Nanobody replacements at the surface of a DUF2288 protein

The target is a DUF2288 domain-containing protein from Burkholderiales.

Target sequence: MSKLQLTATDILRSRLNQETARLPFAELFRHFAAGSVVLVADGLDLVEVAVQFSQDNKTQVAQWMESGKIARASDQDAQKWVDQAQELWAVVVSPWVLVQENKASA

Starting nanobody, numbered sequentially along the chain: QVQLQESGGGLVQAGGSLRLSCAASGTDFSTYNMGWYRQAPGKERELVAGILSNGLTFYADSVKSRFTISRDNAKNTVYLQMNSLKPEDTAVYYCAAYNSADIGKDYWGQGTQVTVSS

Modelled complex:
Amino acid sequence: MSKLQLTATDILRSRLNQETARLPFAELFRHFAAGSVVLVADGLDLVEVAVQFSQDNKTQVAQWMESGKIARASDQDAQKWVDQAQELWAVVVSPWVLVQENKASA
Amino acid sequence: QVQLQESGGGLVQAGGSLRLSCAASGTDFSTYNMGWYRQAPGKERELVAGILSNGLTFYADSVKSRFTISRDNAKNTVYLQMNSLKPEDTAVYYCAAYNSADIGKDYWGQGTQVTVSS
Repeated sequence: MSKLQLTATDILRSRLNQETARLPFAELFRHFAAGSVVLVADGLDLVEVAVQFSQDNKTQVAQWMESGKIARASDQDAQKWVDQAQELWAVVVSPWVLVQENKASA
Repeated sequence: QVQLQESGGGLVQAGGSLRLSCAASGTDFSTYNMGWYRQAPGKERELVAGILSNGLTFYADSVKSRFTISRDNAKNTVYLQMNSLKPEDTAVYYCAAYNSADIGKDYWGQGTQVTVSS
């Protein structure tokens, strides 16, 4: 790696991207039932949200929560996912499981 | 500390019925979300049915219309009524409990064997 400089954030982002998986809600139920599922709006990059959670960026996370771009998954969300046999993109940033209905990849 | 004990498993012929019970102790059960899982030999543990503290229920597609989850908070017990049983339903069935106020914490029973013969 002669001239290329990778930041710790670049390495973290790559790891979280590799750990992101598409799962049926049935496999996420226990995490939802334990209150650990966070729904990420379609307009955000799920992996970037995971990076900010992993880095404990409380200011950015609070801004997303206030604007409604992320939220703890509700019982109504869970009912919709069951009814639609929904698969979700998911990545773990312990104790949280961040999920997104439609991954916003660029 | 929540403790869970499953019962009601056994051997049954295809087309038959069983009712599983999961008795919870050590806490107020009414605030917990509950689930039934199963694990067949050589397979991963999978969700069968879930019931939230508010009574909202969820079912795996493979058991929809055949299985019914319910809860009796006065008895600290959750039930799984299993009708029209198939050999594919053969597994160890586990009860699980979750409280959203204790994020990431789950509790599991020891499991009860269900065997469906053709």

All structures and effects described here come from a structural model, so they are plausible predictions that no measurement has verified.

The first design carries T57P in the nanobody's CDR2, where the threonine only grazes the target's Q79. The replacement is predicted to impair binding severely, and the model cannot place the nanobody with confidence. Proline restricts the backbone and removes its amide hydrogen, which may distort the stretch holding the neighboring contact residues L56 and F58.

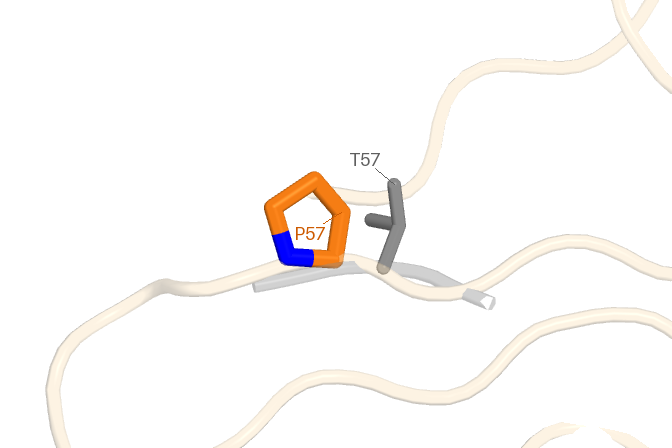
T57P, with no target residue near enough to draw; close-ups show the old side chain in gray, the new one in orange and target residues in blue. Dashes in these pictures mark polar contacts in a single prediction; the text counts only contacts that most of the models share.

G35L adds a side chain to a CDR1 glycine of the nanobody that has no steady contact with the target. Predicted binding is greatly diminished, again with no reliable docked arrangement. A leucine here probably crowds either the target or the nanobody's own binding face. The starting design remains the running best.

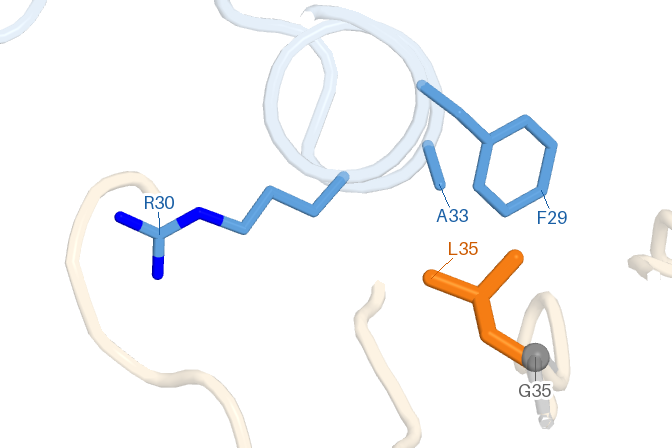
The nanobody's G35L, overlaid on the earlier pose, with target residues F29, R30 and A33.

In CDR3, I103 rests against the target's S36, P95 and W96. Its replacement I103L is predicted to leave binding about the same. Leucine keeps these partners and adds the target's G35, while the contact with target Q79 passes from L56 to F58. This patch seems to accept either shape of aliphatic side chain, and isoleucine stays.

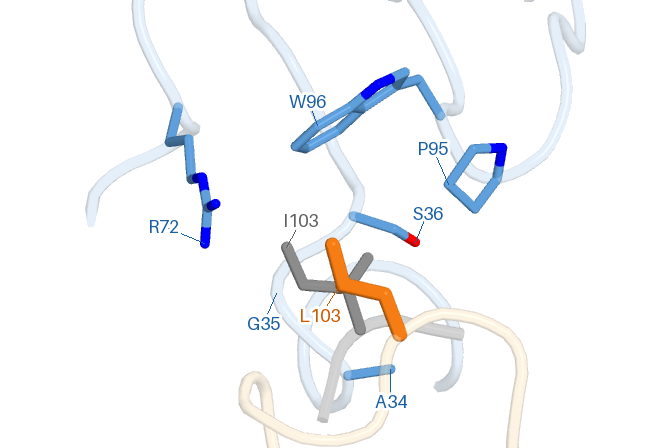
I103L beside target residues G35, S36, P95 and W96.

D106E lengthens a CDR3 aspartate that forms a salt bridge with the target's R30. This is predicted to improve binding, and the design becomes the running best. Glutamate makes the same salt bridge, so the benefit may come from its extra methylene, which could let the carboxylate meet the arginine with less strain.

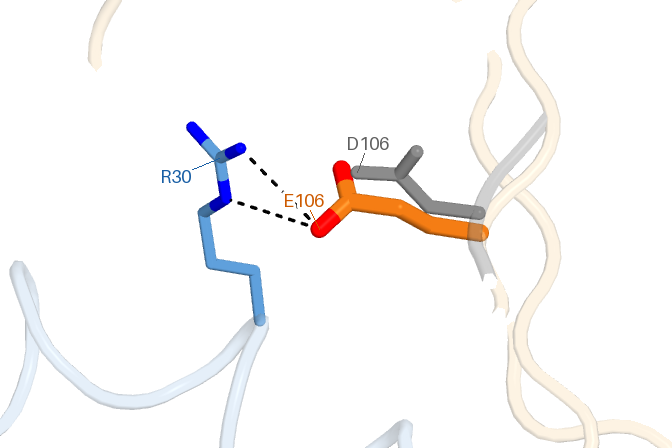
D106E and the target's R30.

The next design combines G50Y/L52F in CDR2. G50 lightly brushes the target's F29, and L52 lies against target F29, F32 and D75. Together the replacements are predicted to impair binding badly, leaving no dependable model of the complex. The added aromatic bulk may not fit against the target's helix, though this design cannot separate the two replacements. Both are dropped.

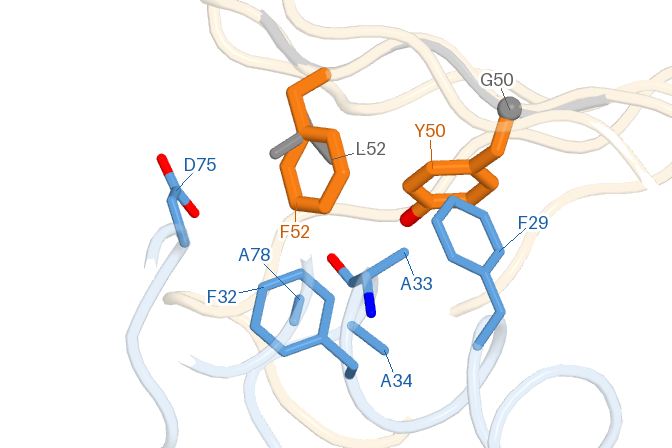
G50Y/L52F, overlaid on the earlier pose, with target residues F29, F32, A33 and D75.

I103P puts a proline at the CDR3 position that covers the target's S36, P95 and W96. The model predicts diminished binding. Proline touches target G35 and W96 but gives up S36 and P95, and the framework residue L47 loses target A26. The compact ring probably covers less of the patch than isoleucine or leucine, and it may also reshape the loop.

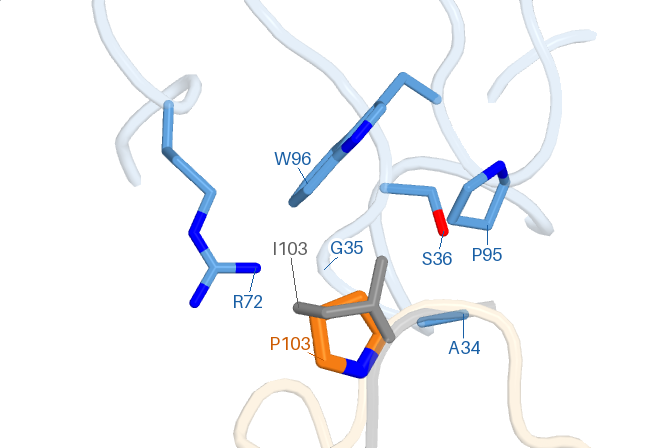
I103P with target residues G35, S36, P95 and W96.

N54H/K105D alters two loops at once. N54 in CDR2 hydrogen bonds to the target's D75, while K105 in CDR3 just reaches target A34. The pair is predicted to impair binding and is set aside. Histidine keeps the bond to D75 and also leans on it, but D105 has no steady contact, and the adjacent G104 loses its backbone hydrogen bond with target A34. A shift in CDR3 could be the cost, although neither replacement can be blamed alone.

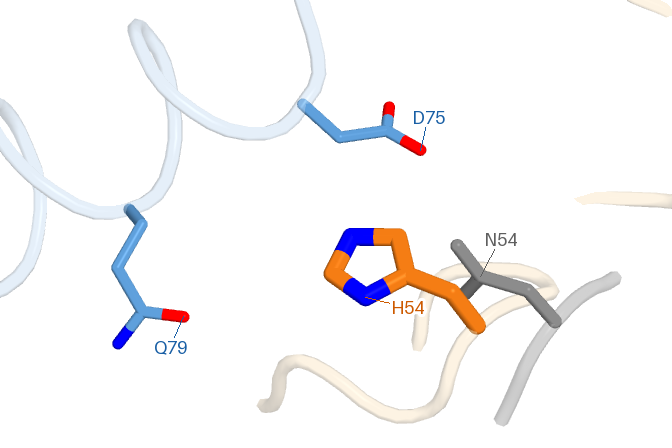
N54H near the target's D75 and Q79.

T57I replaces the CDR2 threonine, which has no steady target contact in the running best. Binding is predicted to diminish. Isoleucine makes only a glancing contact with the target's V82, and L47 again loses target A26. The contacts offer little explanation, but neither replacement tried here matches threonine.

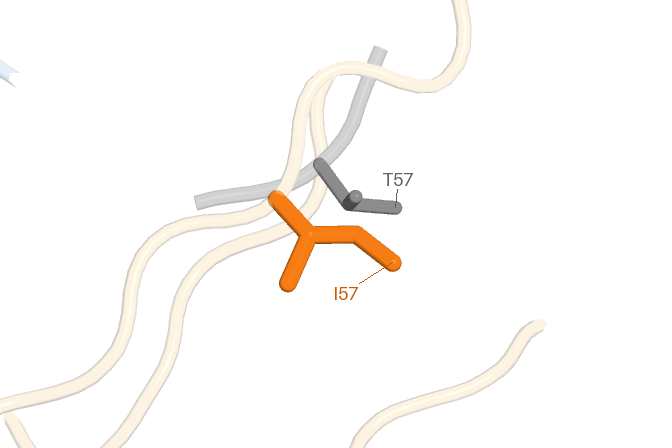
T57I, with no target residue close enough to be drawn.

Y98 in CDR3 lies over the target's R30, A33 and A34. Replacing it through Y98L is predicted to impair binding sharply. Leucine touches the same residues, and E106 even gains a packing contact with R30, so the list of partners does not explain the loss. A flat ring probably covers the alanines and the arginine's aliphatic stem more fully than a smaller, branched side chain.

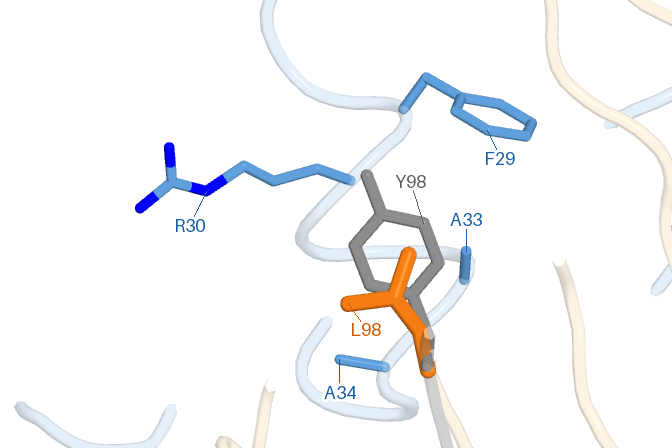
Y98L against target residues F29, R30, A33 and A34.

N33V changes a CDR1 asparagine that both sits against the target's A33 and hydrogen bonds to its backbone. The predicted result is greatly diminished binding. Valine still touches A33, but its hydrocarbon side chain cannot form the bond, which likely leaves a polar backbone group covered and without a partner.

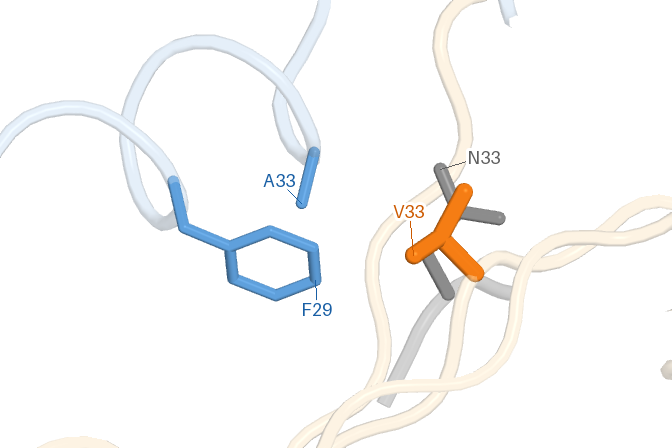
N33V next to the target's F29 and A33.

N54S shortens the CDR2 residue that hydrogen bonds to the target's D75. No appreciable change in binding is predicted. Serine makes the bond too, suggesting that a hydroxyl serves this carboxylate about as well as an amide. The running best still carries only D106E.

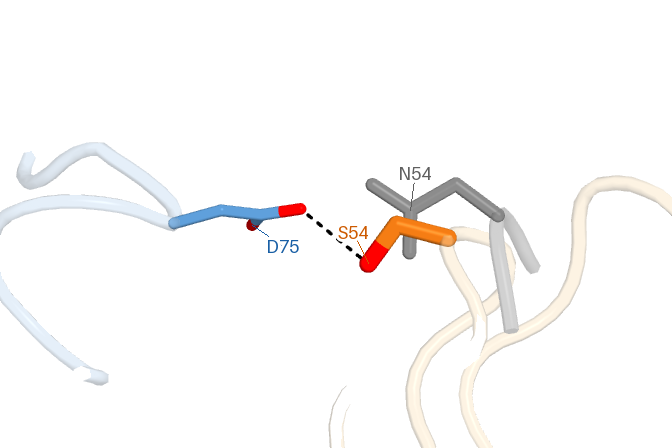
N54S and the target's D75.

F58W/Y98L changes a pair of aromatic residues. F58 in CDR2 nestles against the target's F29, A78 and V82, and Y98 covers target R30, A33 and A34. This design is predicted to impair binding heavily, and its position on the target is uncertain. Y98L was already very costly in the model, so little can be concluded about tryptophan at 58 except that it fails to compensate.

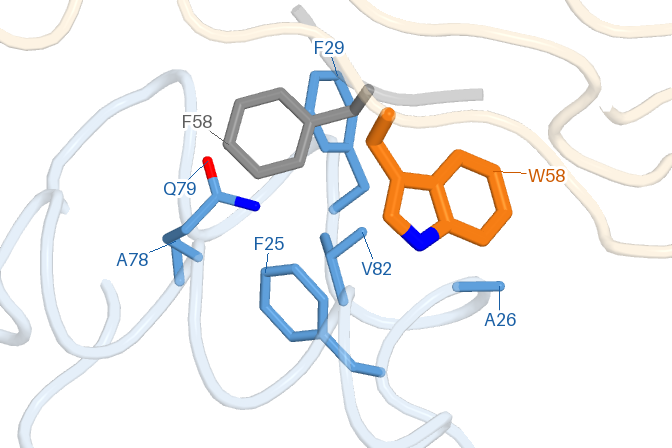
F58W among target residues F25, F29, A78 and V82.

G50F, made alone, places a ring on the CDR2 glycine that skims the target's F29. It is predicted to diminish binding greatly. Phenylalanine contacts target F29 and A33, but L47 loses both A26 and F29 of the target. The ring appears to act as a wedge between the surfaces, and similar crowding could account for the earlier G50Y/L52F result.

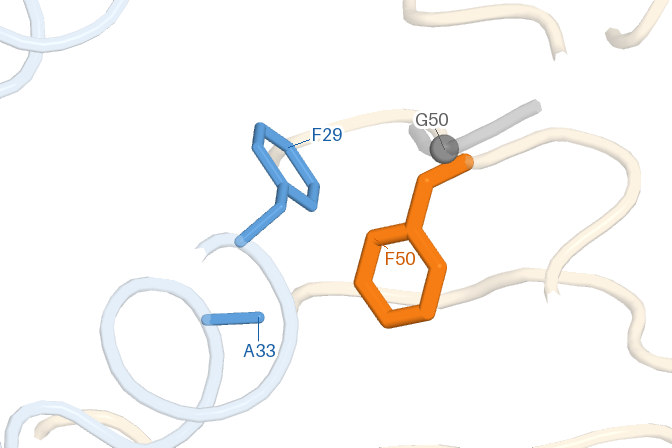
G50F with the target's F29 and A33.

N33I is another replacement of the CDR1 asparagine that bonds to the backbone of target A33. The model expects it to impair binding. Isoleucine spreads across target F29, F32 and A33 without that bond, while N54 loses its bond to target D75 and I103 leaves target S36 and P95. The wider nonpolar contact may explain why the penalty is smaller than with valine, but it does not seem to make up for the missing amide.

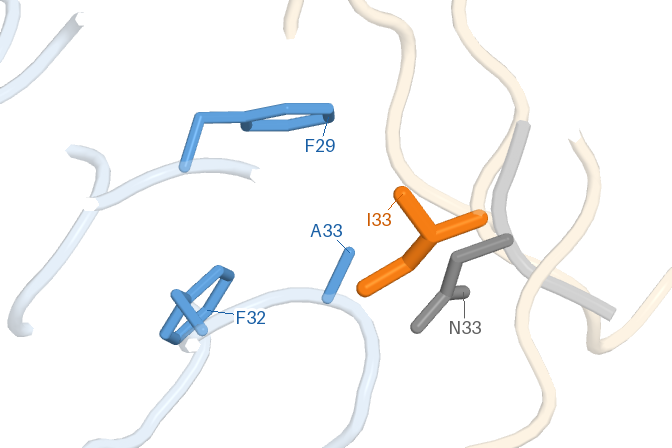
N33I against target residues F29, F32 and A33.

L56Q makes a CDR2 leucine polar where it leans on the target's Q79. Predicted binding is essentially unchanged, so leucine is retained. Glutamine hydrogen bonds to Q79 and to the backbone of target D75. These bonds apparently offset the lost nonpolar contact and the cost of taking an amide out of water, without adding more.

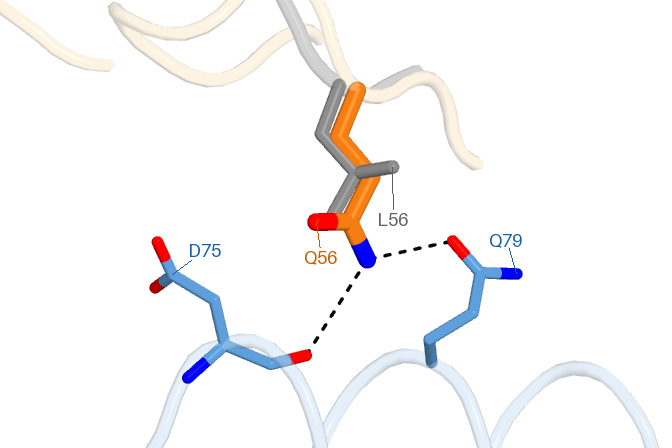
L56Q beside the target's D75 and Q79.

Y98F removes the hydroxyl from the CDR3 ring that covers the target's R30, A33 and A34. The replacement is predicted to boost binding, and it joins D106E in the running best. Phenylalanine keeps the same partners, and the nanobody's Y37 gains a hydrogen bond to the backbone of target R30. Alongside Y98L, this suggests that the ring is what matters, and that losing the hydroxyl lets the surfaces settle together more comfortably.

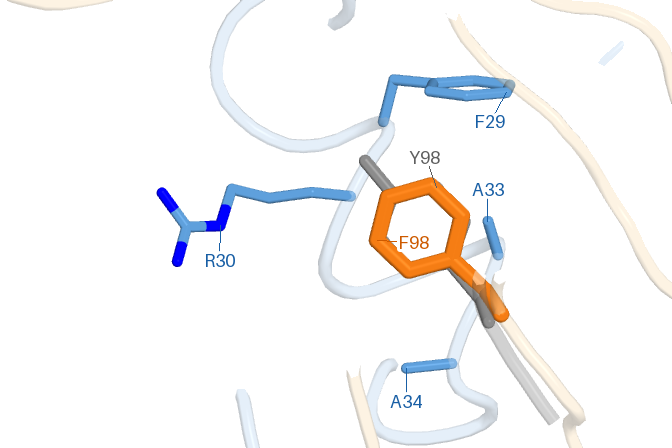
Y98F over target residues F29, R30, A33 and A34.

D28N/N54S pairs a CDR1 aspartate that has no steady target contact with the CDR2 asparagine bonded to target D75. The combination is predicted to improve binding, and both replacements enter the running best. S54 keeps the bond to D75, while N28 still has no lasting partner, so the contacts do not explain the gain. N54S alone made little difference earlier, which hints at a role for removing the charge at 28. However, that comparison preceded Y98F, and D28N is never tested alone.

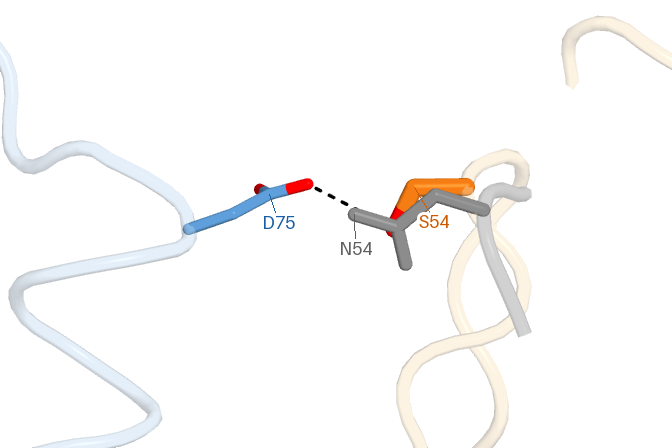
N54S, from the D28N/N54S design, with the target's D75.

L56I rearranges the branching of the CDR2 leucine, which in the running best touches the target's D75 and Q79. Binding is predicted to stay much the same, and the replacement is not kept. Isoleucine holds on to D75 but not Q79. As with glutamine, the position seems to tolerate a different set of contacts.

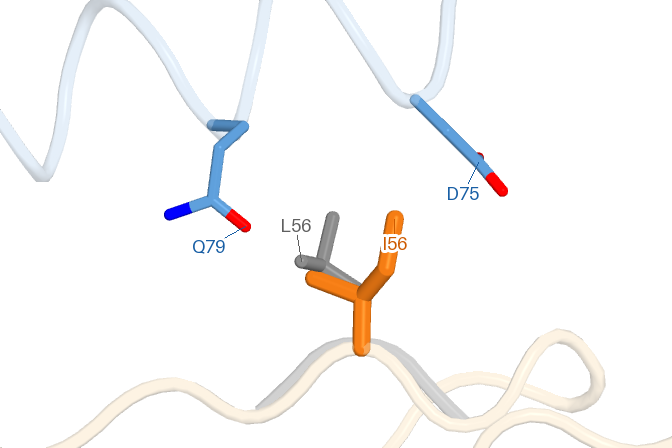
L56I near the target's D75 and Q79.

S100T adds a methyl group to a CDR3 serine whose backbone hydrogen bonds to the target's R72. The model predicts no clear effect on binding, and serine stays. Threonine preserves the bond and adds a contact with target G35. Since the bond comes from the backbone, a small side-chain change probably matters little.

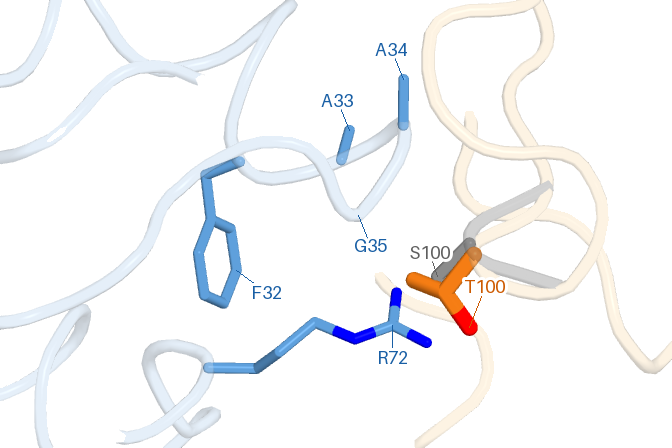
S100T with target residues A34, G35 and R72.

The best design overall carries D28N/N54S/Y98F/D106E. It is predicted to bind far better than the starting nanobody, and its interface is modelled with confidence.

Final sequence: QVQLQESGGGLVQAGGSLRLSCAASGTNFSTYNMGWYRQAPGKERELVAGILSSGLTFYADSVKSRFTISRDNAKNTVYLQMNSLKPEDTAVYYCAAFNSADIGKEYWGQGTQVTVSS

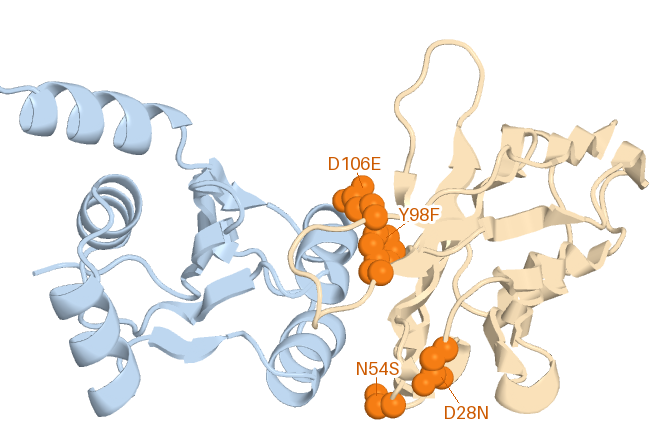
The final complex, with the target in pale blue, the nanobody in pale orange and the side chains that differ from the start as orange spheres.

The predictions favor a binder that fits closely over the target's helical surface from F25 to A34. Nanobody residues L47, L52 and F58 surround the target's F29, with L52 also reaching F32 and F58 extending to F25, A78 and V82. These positions are little explored, so their nonpolar side chains are the supported choice. Position 98 does best with an aromatic ring, preferably phenylalanine, over target R30, A33 and A34. At 103, isoleucine or leucine suits the patch around target P95 and W96.

Among the polar contacts, the model favors asparagine at nanobody position 33 to bond with the backbone of target A33, glutamate at 106 to pair with target R30, and serine or asparagine at 54 for target D75. The best design pairs that serine with a neutral N28. The backbones of S100 and G104 also bond to target R72 and A34, respectively. Position 56 accepts leucine, isoleucine or glutamine, and position 100 accepts serine or threonine.

The predictions argue against bulky side chains at the nanobody's G35 and G50, proline at 57 or 103, isoleucine at 57, leucine at 98, and nonpolar replacements for N33. They favor modest adjustments that preserve the existing hydrogen bonds and the close fit to the helix.